Reshaping a nanobody against a Pseudomonas tail assembly chaperone

We started with a 120-residue nanobody resting against the helices of a Pseudomonas tail assembly chaperone, with all three of its binding loops involved.

The target sequence was: MAKISFQQNPTFKVDVEIPRVGGSAVKVPFTFNYLNRDQLAEFTDAEIQYSKEISDLIKDEQPSVKEVSAKAEEFQFDQLKKAINSWGFSEDLTDDNLRAVIRSAVAVPIAILDAYKGAYNKAREGNLPA

The starting nanobody was: EVQLVESGGGLVQPGGSLRLSCTTSTSISDAYILGWYRQAPGKQRELVASIASNGLKLYADSMKGRFTISRDNARNTVFLEMNNLTTEDTAVYYCNAAVPNEKGRVQAYWGQGTQVTVSS

Computed backbone of the complex, before any changes:
Amino acid sequence: MAKISFQQNPTFKVDVEIPRVGGSAVKVPFTFNYLNRDQLAEFTDAEIQYSKEISDLIKDEQPSVKEVSAKAEEFQFDQLKKAINSWGFSEDLTDDNLRAVIRSAVAVPIAILDAYKGAYNKAREGNLPA
Amino acid sequence: EVQLVESGGGLVQPGGSLRLSCTTSTSISDAYILGWYRQAPGKQRELVASIASNGLKLYADSMKGRFTISRDNARNTVFLEMNNLTTEDTAVYYCNAAVPNEKGRVQAYWGQGTQVTVSS
Repeated sequence: MAKISFQQNPTFKVDVEIPRVGGSAVKVPFTFNYLNRDQLAEFTDAEIQYSKEISDLIKDEQPSVKEVSAKAEEFQFDQLKKAINSWGFSEDLTDDNLRAVIRSAVAVPIAILDAYKGAYNKAREGNLPA
Repeated sequence: EVQLVESGGGLVQPGGSLRLSCTTSTSISDAYILGWYRQAPGKQRELVASIASNGLKLYADSMKGRFTISRDNARNTVFLEMNNLTTEDTAVYYCNAAVPNEKGRVQAYWGQGTQVTVSS
């Protein structure tokens, strides 16, 4: 009889559809970190705070495109750094390469975060895509 | 000048559903914020739902999975699907978009609003 632990798997795998300029999207395998309830609450609180800060900045100051883009890129870096355990790109997963991915195309970090959040809910329910 | 036009409001009974649409005069593909706010009589305007440029969707706590924000970039349209409506949802609903202006600065634009009334 197998022993059953209450411990959840610390990671889960997803094939992410990565947009390509001028071509079809390419599937890239990712391994994402599973956040426990406290860690997920912190992740969610950070998203709420970012949204409030960026909305207030735009309403109050009419910032330059460069200023808003820099804040968005830094927040995406923080999110992806927490979410990604490993990736299937040929380049090593390093801070510099992660920043390069974020700066290279607007659609790519969005696709990764959308896949993370979508699959994360399925992982919580025990219904991971094949 | 960027124009936002809401539609889909109206009278609905409690428990009913509505789908609001907001069409913009400019591309929303580059939008930094797309959102819906509402204002009931005698109250301050409050966030209902938003989509940020990084893909983040946020909903006010009171919406509790009843509302869904979405976008169709090809049609320059933002949607709000509202389900299980109650009289507390009665308000004018405003579309909001933050996009670059002609001076290269990010500016928020608002629609004129569409009335949603939930009454038996």

Numbering runs sequentially along each chain, without an antibody scheme. Every structure and every change in binding described here was computed, and none was checked by experiment.

In the nanobody's CDR1, Tyr32 met target Val68 and Ser69, while Ile33 lay on target Ile54, Ser55 and Ile58. CDR2 reached target Glu47, Ile48, Ser51 and Gln76. CDR3 followed the target from Gln62 to Val65, with backbone hydrogen bonds from binder Gly104 to target Val65 and from binder Val106 to target Pro63. This design was the current lead, and each variant was built on, and compared with, the lead of the moment.

We began with Y32W/L58N. Binder Tyr32 had packed on target Val68 and hydrogen-bonded to Ser69, and Leu58 in CDR2 had covered target Ile48 and Ser51. The model said the pair weakened the interface. The tryptophan spread over target Val68, Ser69 and Ala72 without the hydrogen bond, and the asparagine found no steady partner. Those losses may have outweighed a new salt bridge from binder Arg105 to target Glu67.

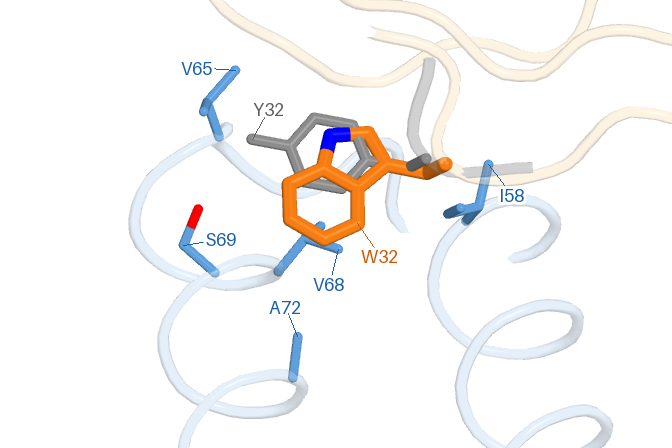
Y32W beside target Val68, Ser69 and Ala72, with the old side chain gray, the new one orange and target residues blue. Throughout, dashed lines are the polar contacts of just the one model drawn; a bond that most other predictions lack is treated as absent in the text.

Next came A52L, at a CDR2 alanine with no steady target contact. Modelled in the complex, this variant was seemingly a stronger binder, and it became the current lead. The leucine packed on target Tyr50 and Ser51, probably filling space that a methyl group could not reach.

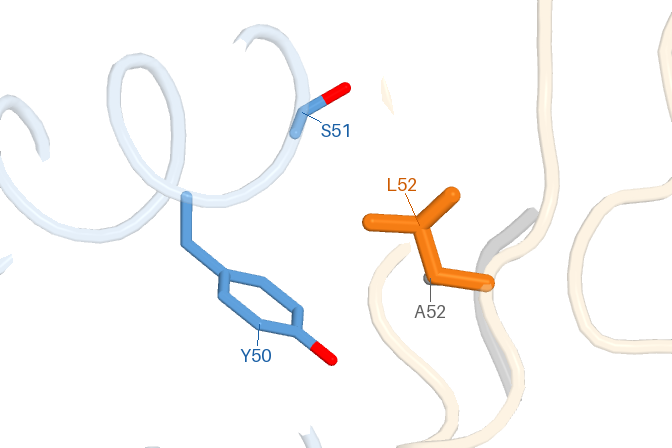
A52L beside target Tyr50 and Ser51.

L52R/L56F/L58E replaced three CDR2 leucines, which had touched target Tyr50 and Ser51, Glu47, and Ile48 and Ser51, respectively. The combination seemed highly unfavorable to predicted binding. The model could not place the nanobody reliably, so we can only suspect that charges were costly where leucines had packed.

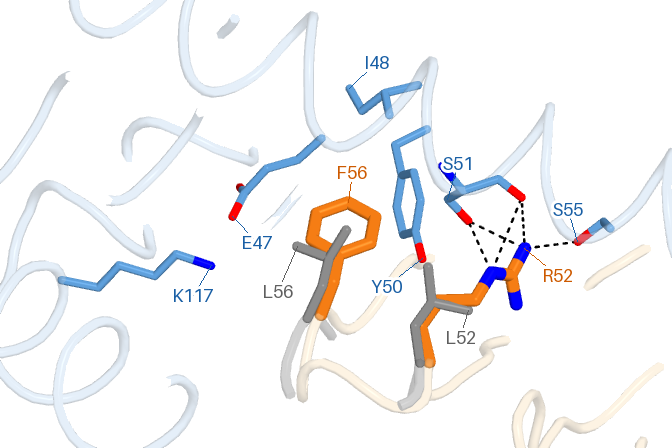
L52R and L56F with target Glu47, Tyr50 and Ser51.

In N54T/G55N/K103E, binder Asn54 had leaned on target Gln76, Gly55 had only grazed target Ile110, and Lys103 in CDR3 had no steady partner. Bearing these mutations, the nanobody was predicted to bind more strongly, and all three were carried forward. Thr54 packed on target Tyr50, Ala72 and Gln76, while Asn55 packed on target Ile110 and hydrogen-bonded to Asp114. Glu103 made no lasting contact. The wider CDR2 footprint is a plausible explanation, though none of the three was tested alone.

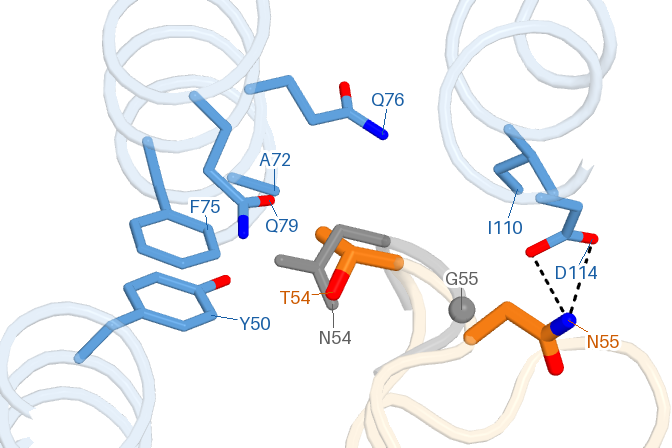
N54T and G55N among target Tyr50, Ala72, Gln76, Ile110 and Asp114.

T54G/N55M/R105K changed that same CDR2 pair, along with Arg105 in CDR3, which had hydrogen-bonded to the backbone of target Gln62. In simulations, the variant was predicted to bind far less favorably than the current lead. The glycine merely brushed target Ile110, the methionine packed on Ile110 and Leu113 without bonding to Asp114, and the lysine rested on Pro63 and Ser64. Binder Ser53 gained a hydrogen bond to target Tyr50, while binder Tyr32 lost its own to Ser69. Giving up the threonine's packing and the asparagine's bond probably contributed.

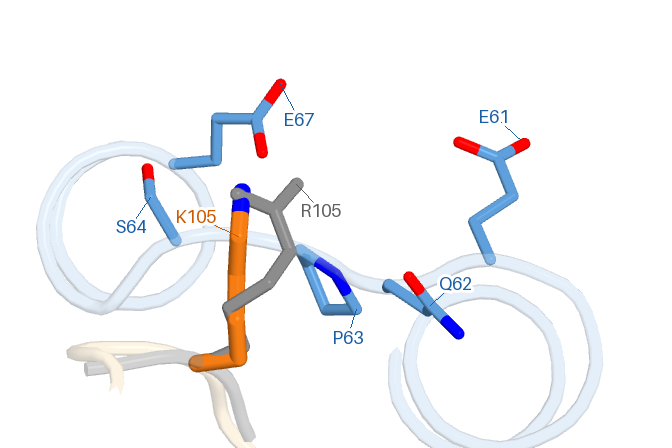
R105K along target Gln62, Pro63 and Ser64.

T54V/L56Y/R105A again altered the threonine lying on target Tyr50, Ala72 and Gln76, together with the leucine on target Glu47 and the arginine bonded to Gln62. This variant lost a great deal of predicted affinity. No dependable complex emerged, leaving us no contacts with which to assign the blame.

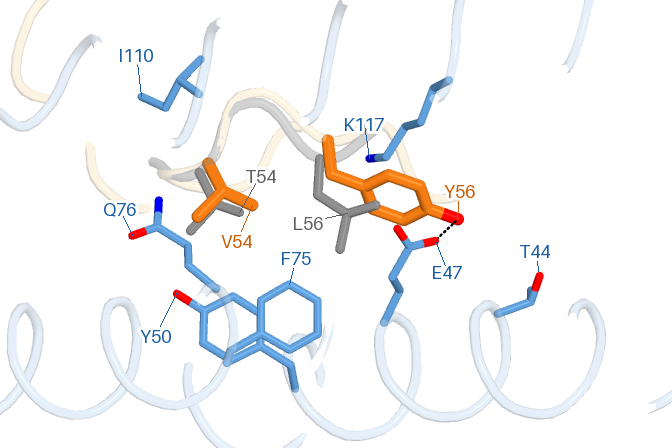
T54V and L56Y near target Glu47, Tyr50 and Gln76.

I33R/L52E/A98P touched every loop. Binder Ile33 had covered target Ile54, Ser55 and Ile58, Leu52 by now lay on target Tyr50, Ser51 and Ile54, and Ala98 sat against target Ile58. The model said these mutations severely weakened the interface, and its placement of the nanobody was uncertain. Burying charges on this largely nonpolar surface would be expensive, and the proline may also have strained CDR3.

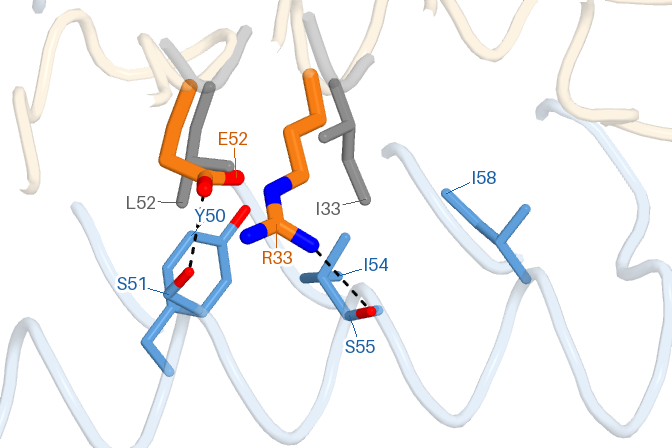
I33R and L52E facing target Tyr50, Ile54 and Ile58.

In Y32W/P100T/R105K, the tyrosine had met target Val68 and Ser69, the CDR3 proline target Val65, and the arginine the backbone of target Gln62. The modelled variant was seemingly about as good a binder, and the current lead stayed. Trp32 packed on target Val65, Val68 and Ser69, Thr100 on Val65, and Lys105 on Gln62. Broader packing perhaps offset the lost hydrogen bonds, including that from binder Gly104 to target Val65. Lysine at 105 could evidently be tolerated.

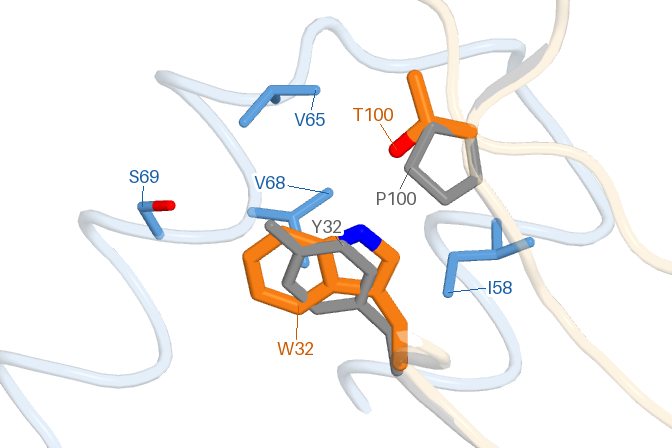
Y32W and P100T beside target Val65, Val68 and Ser69.

G104W/R105P replaced CDR3 neighbors that had hydrogen-bonded to the backbones of target Val65 and Gln62. It seemed strongly unfavorable to computed binding, with no trustworthy arrangement of the two proteins. Glycine permits unusual backbone angles and proline restricts them, so the loop may have lost the shape needed to follow the target.

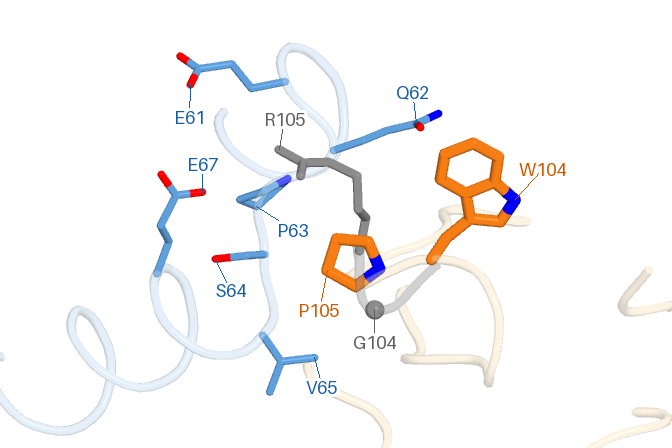
G104W and R105P, laid onto the earlier design's pose, along target Gln62 to Val65.

For S50T/L52Q/A98F, binder Ser50 in CDR2 had skimmed target Ser51, Leu52 had covered target Tyr50, Ser51 and Ile54, and Ala98 had met target Ile58. With these mutations, the nanobody was expected to bind less strongly. Thr50 had no steady partner, Gln52 traded packing for a hydrogen bond to target Ser51, and Phe98 reached target Ser55, Ile58 and Lys59. Meanwhile binder Ile33 left target Ile58, and binder Thr54 left Tyr50 and Ala72. The new contacts apparently came at the expense of a closer fit.

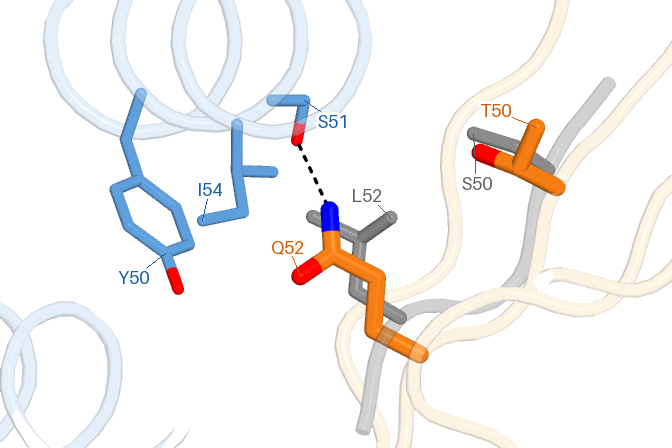
L52Q and S50T near target Tyr50, Ser51 and Ile54.

Y32W/S53E/V106M changed the tyrosine on target Val68 and Ser69, a CDR2 serine grazing target Ala72 and Ile110, and the CDR3 valine nestled against target Ile58, Val65 and Val68. Its computed binding was less favorable than that of the current lead. Trp32 covered target Val65, Val68 and Ser69, and Glu53 hardly engaged. Met106 kept the backbone bond to target Pro63 but left Val65. Although binder Arg105 gained a salt bridge to target Glu67, Gly104 lost its backbone bond and Thr54 slipped off target Tyr50 and Ala72, suggesting a poorer seating overall.

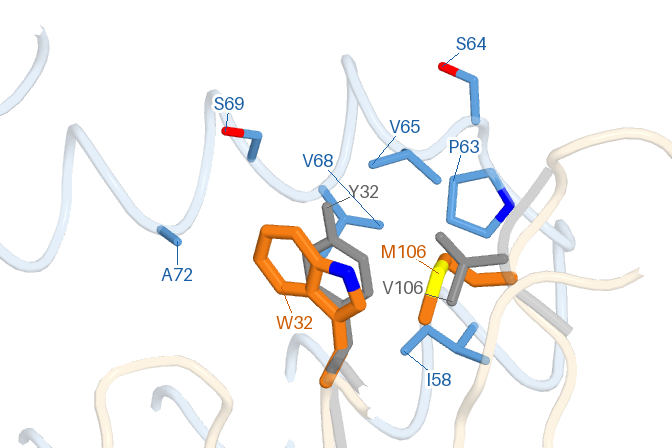
V106M and Y32W around target Ile58, Pro63, Val65 and Val68.

I33L/T54S altered the isoleucine on target Ile54, Ser55 and Ile58 and the threonine on target Tyr50, Ala72 and Gln76. The variant lost much of its predicted affinity. The leucine held only target Ser55, and the serine just brushed Gln76 and Ile110. Packing had thinned at both sites, so either could have been responsible.

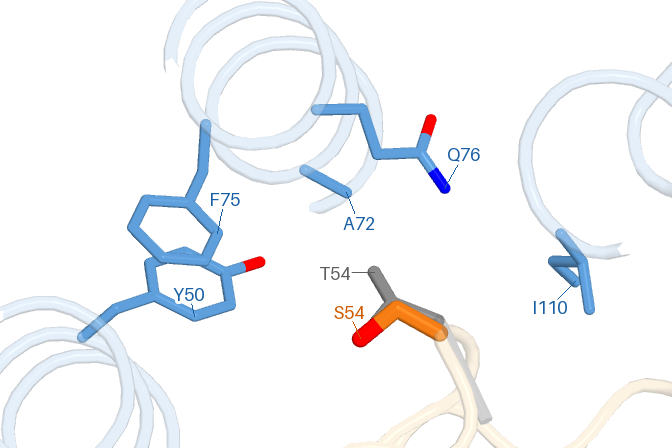
T54S among target Tyr50, Ala72, Gln76 and Ile110.

T54S/V106I paired that same threonine mutation with a change to the valine on target Ile58, Val65 and Val68. The model said the interface was much weaker. Ile106 preserved the valine's contacts, whereas Ser54 again made only glancing ones, and binder Tyr32 lost its bond to target Ser69. Suspicion therefore fell on the serine, which lacks threonine's methyl group, although it was never tested alone.

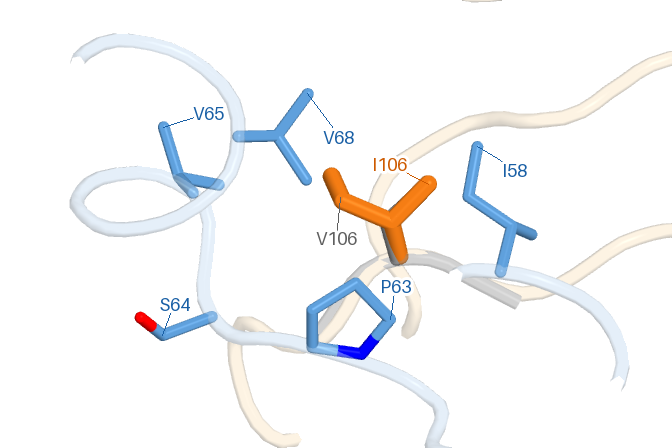
V106I beside target Ile58, Val65 and Val68.

L52N/T54Y replaced both CDR2 residues that packed on target Tyr50. Modelled with the target, it was seemingly a weaker binder. The asparagine scarcely touched target Tyr50, and the new tyrosine lay on Gln76 and Ile110 instead. Extra bulk at 54 apparently could not make up for uncovering the target's ring.

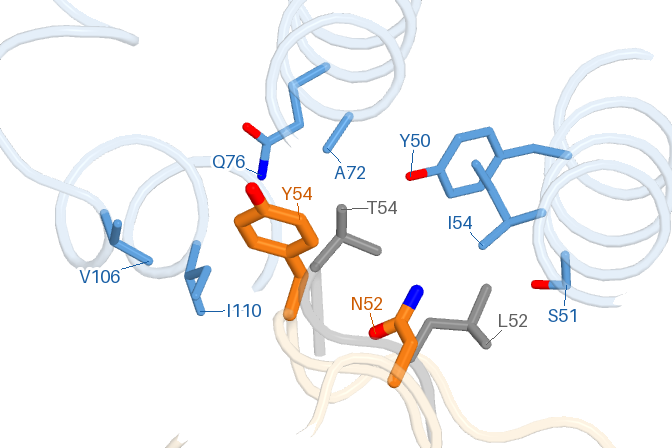
T54Y and L52N near target Tyr50, Gln76 and Ile110.

A98T/R105Y changed the alanine against target Ile58 and the arginine bonded to target Gln62. The pair seemed very unfavorable to predicted binding. The model settled on no convincing complex, so the cause remained open.

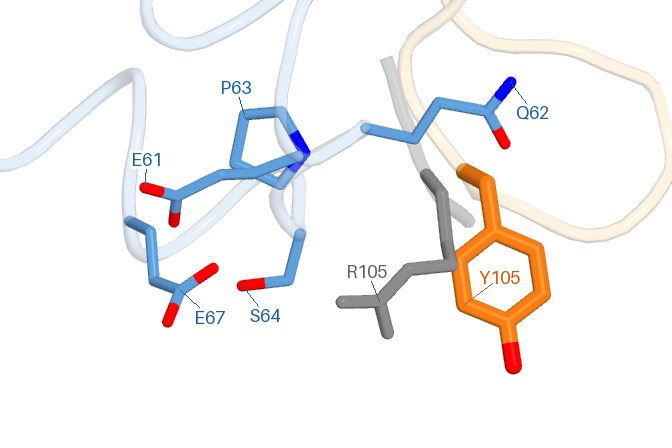
R105Y, laid onto the earlier design's pose, near target Gln62, Pro63 and Ser64.

In L56V/L58R/A108P, binder Leu56 had packed on target Glu47, Leu58 by now only on target Ser51, and Ala108 in CDR3 had grazed target Ile58. Bearing these mutations, the nanobody was predicted to bind more strongly, and it became the current lead. Val56 packed on target Tyr50 and Phe75, while Arg58 hydrogen-bonded to target Ser51 and lay along Ser51 and Lys52. Pro108 stayed marginal, and binder Tyr32 traded its Ser69 bond for packing on target Val65. The valine probably suited the aromatic patch, and arginine offered both a long stem and a polar tip, but their shares could not be separated.

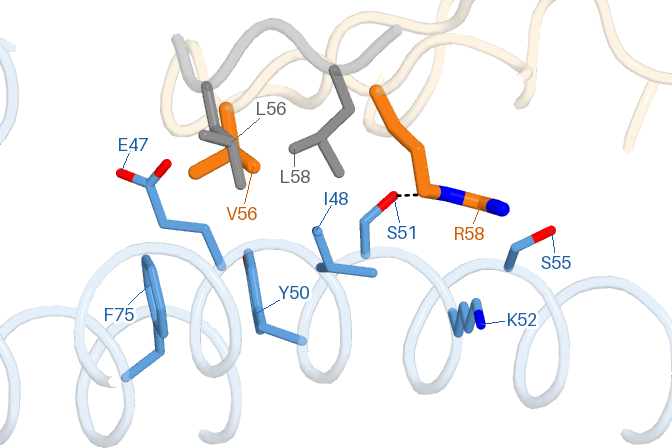
L58R and L56V with target Tyr50, Ser51, Lys52 and Phe75.

I33L/Q107V revisited the isoleucine on target Ile54, Ser55 and Ile58, and changed the CDR3 glutamine resting on target Gln62. In simulations, it was predicted to bind more favorably than the current lead, and both mutations were kept. Leu33 packed on target Ser55 and Ile58, Val107 stayed on Gln62, and binder Thr54 gained a hydrogen bond to target Tyr50. That bond may have helped, as the mutated residues' own contacts did not explain the gain. Leucine at 33 was thus acceptable here, with Thr54 retained.

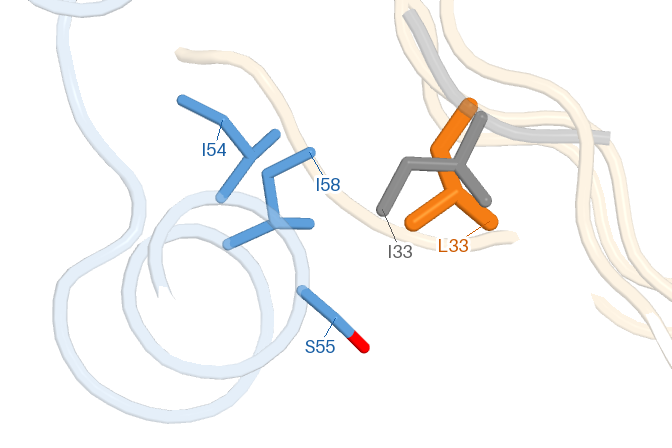
I33L against target Ile54, Ser55 and Ile58.

That variant was the best overall, with a confidently modelled interface and far better predicted binding than the start. It carried I33L/A52L/N54T/G55N/L56V/L58R/K103E/Q107V/A108P.

Its sequence was: EVQLVESGGGLVQPGGSLRLSCTTSTSISDAYLLGWYRQAPGKQRELVASILSTNVKRYADSMKGRFTISRDNARNTVFLEMNNLTTEDTAVYYCNAAVPNEEGRVVPYWGQGTQVTVSS

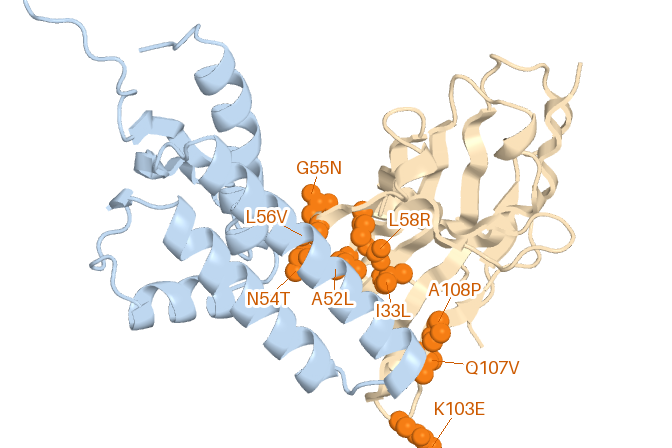
The final complex, with the target pale blue, the nanobody pale orange and side chains that differ from the start as orange spheres.

So what does this target want? The predictions favor a binder that packs closely around target Tyr50, with leucine at binder position 52, threonine at 54 and valine at 56. They favor polar partners beside that patch, with binder Asn55 reaching target Asp114 and Arg58 reaching target Ser51. On target Ile58, Val65 and Val68, they favor an aromatic at binder 32, isoleucine or leucine at 33, alanine at 98 and valine at 106, with Gly104 and Val106 pairing with the target's backbone.

The predictions argue against charged or polar replacements for binder Leu52, a charge at 33, shrinking or enlarging Thr54, and bulk or proline at 104 and 105. Only A52L was tested alone, so the other preferences are inferences from mutations that came together.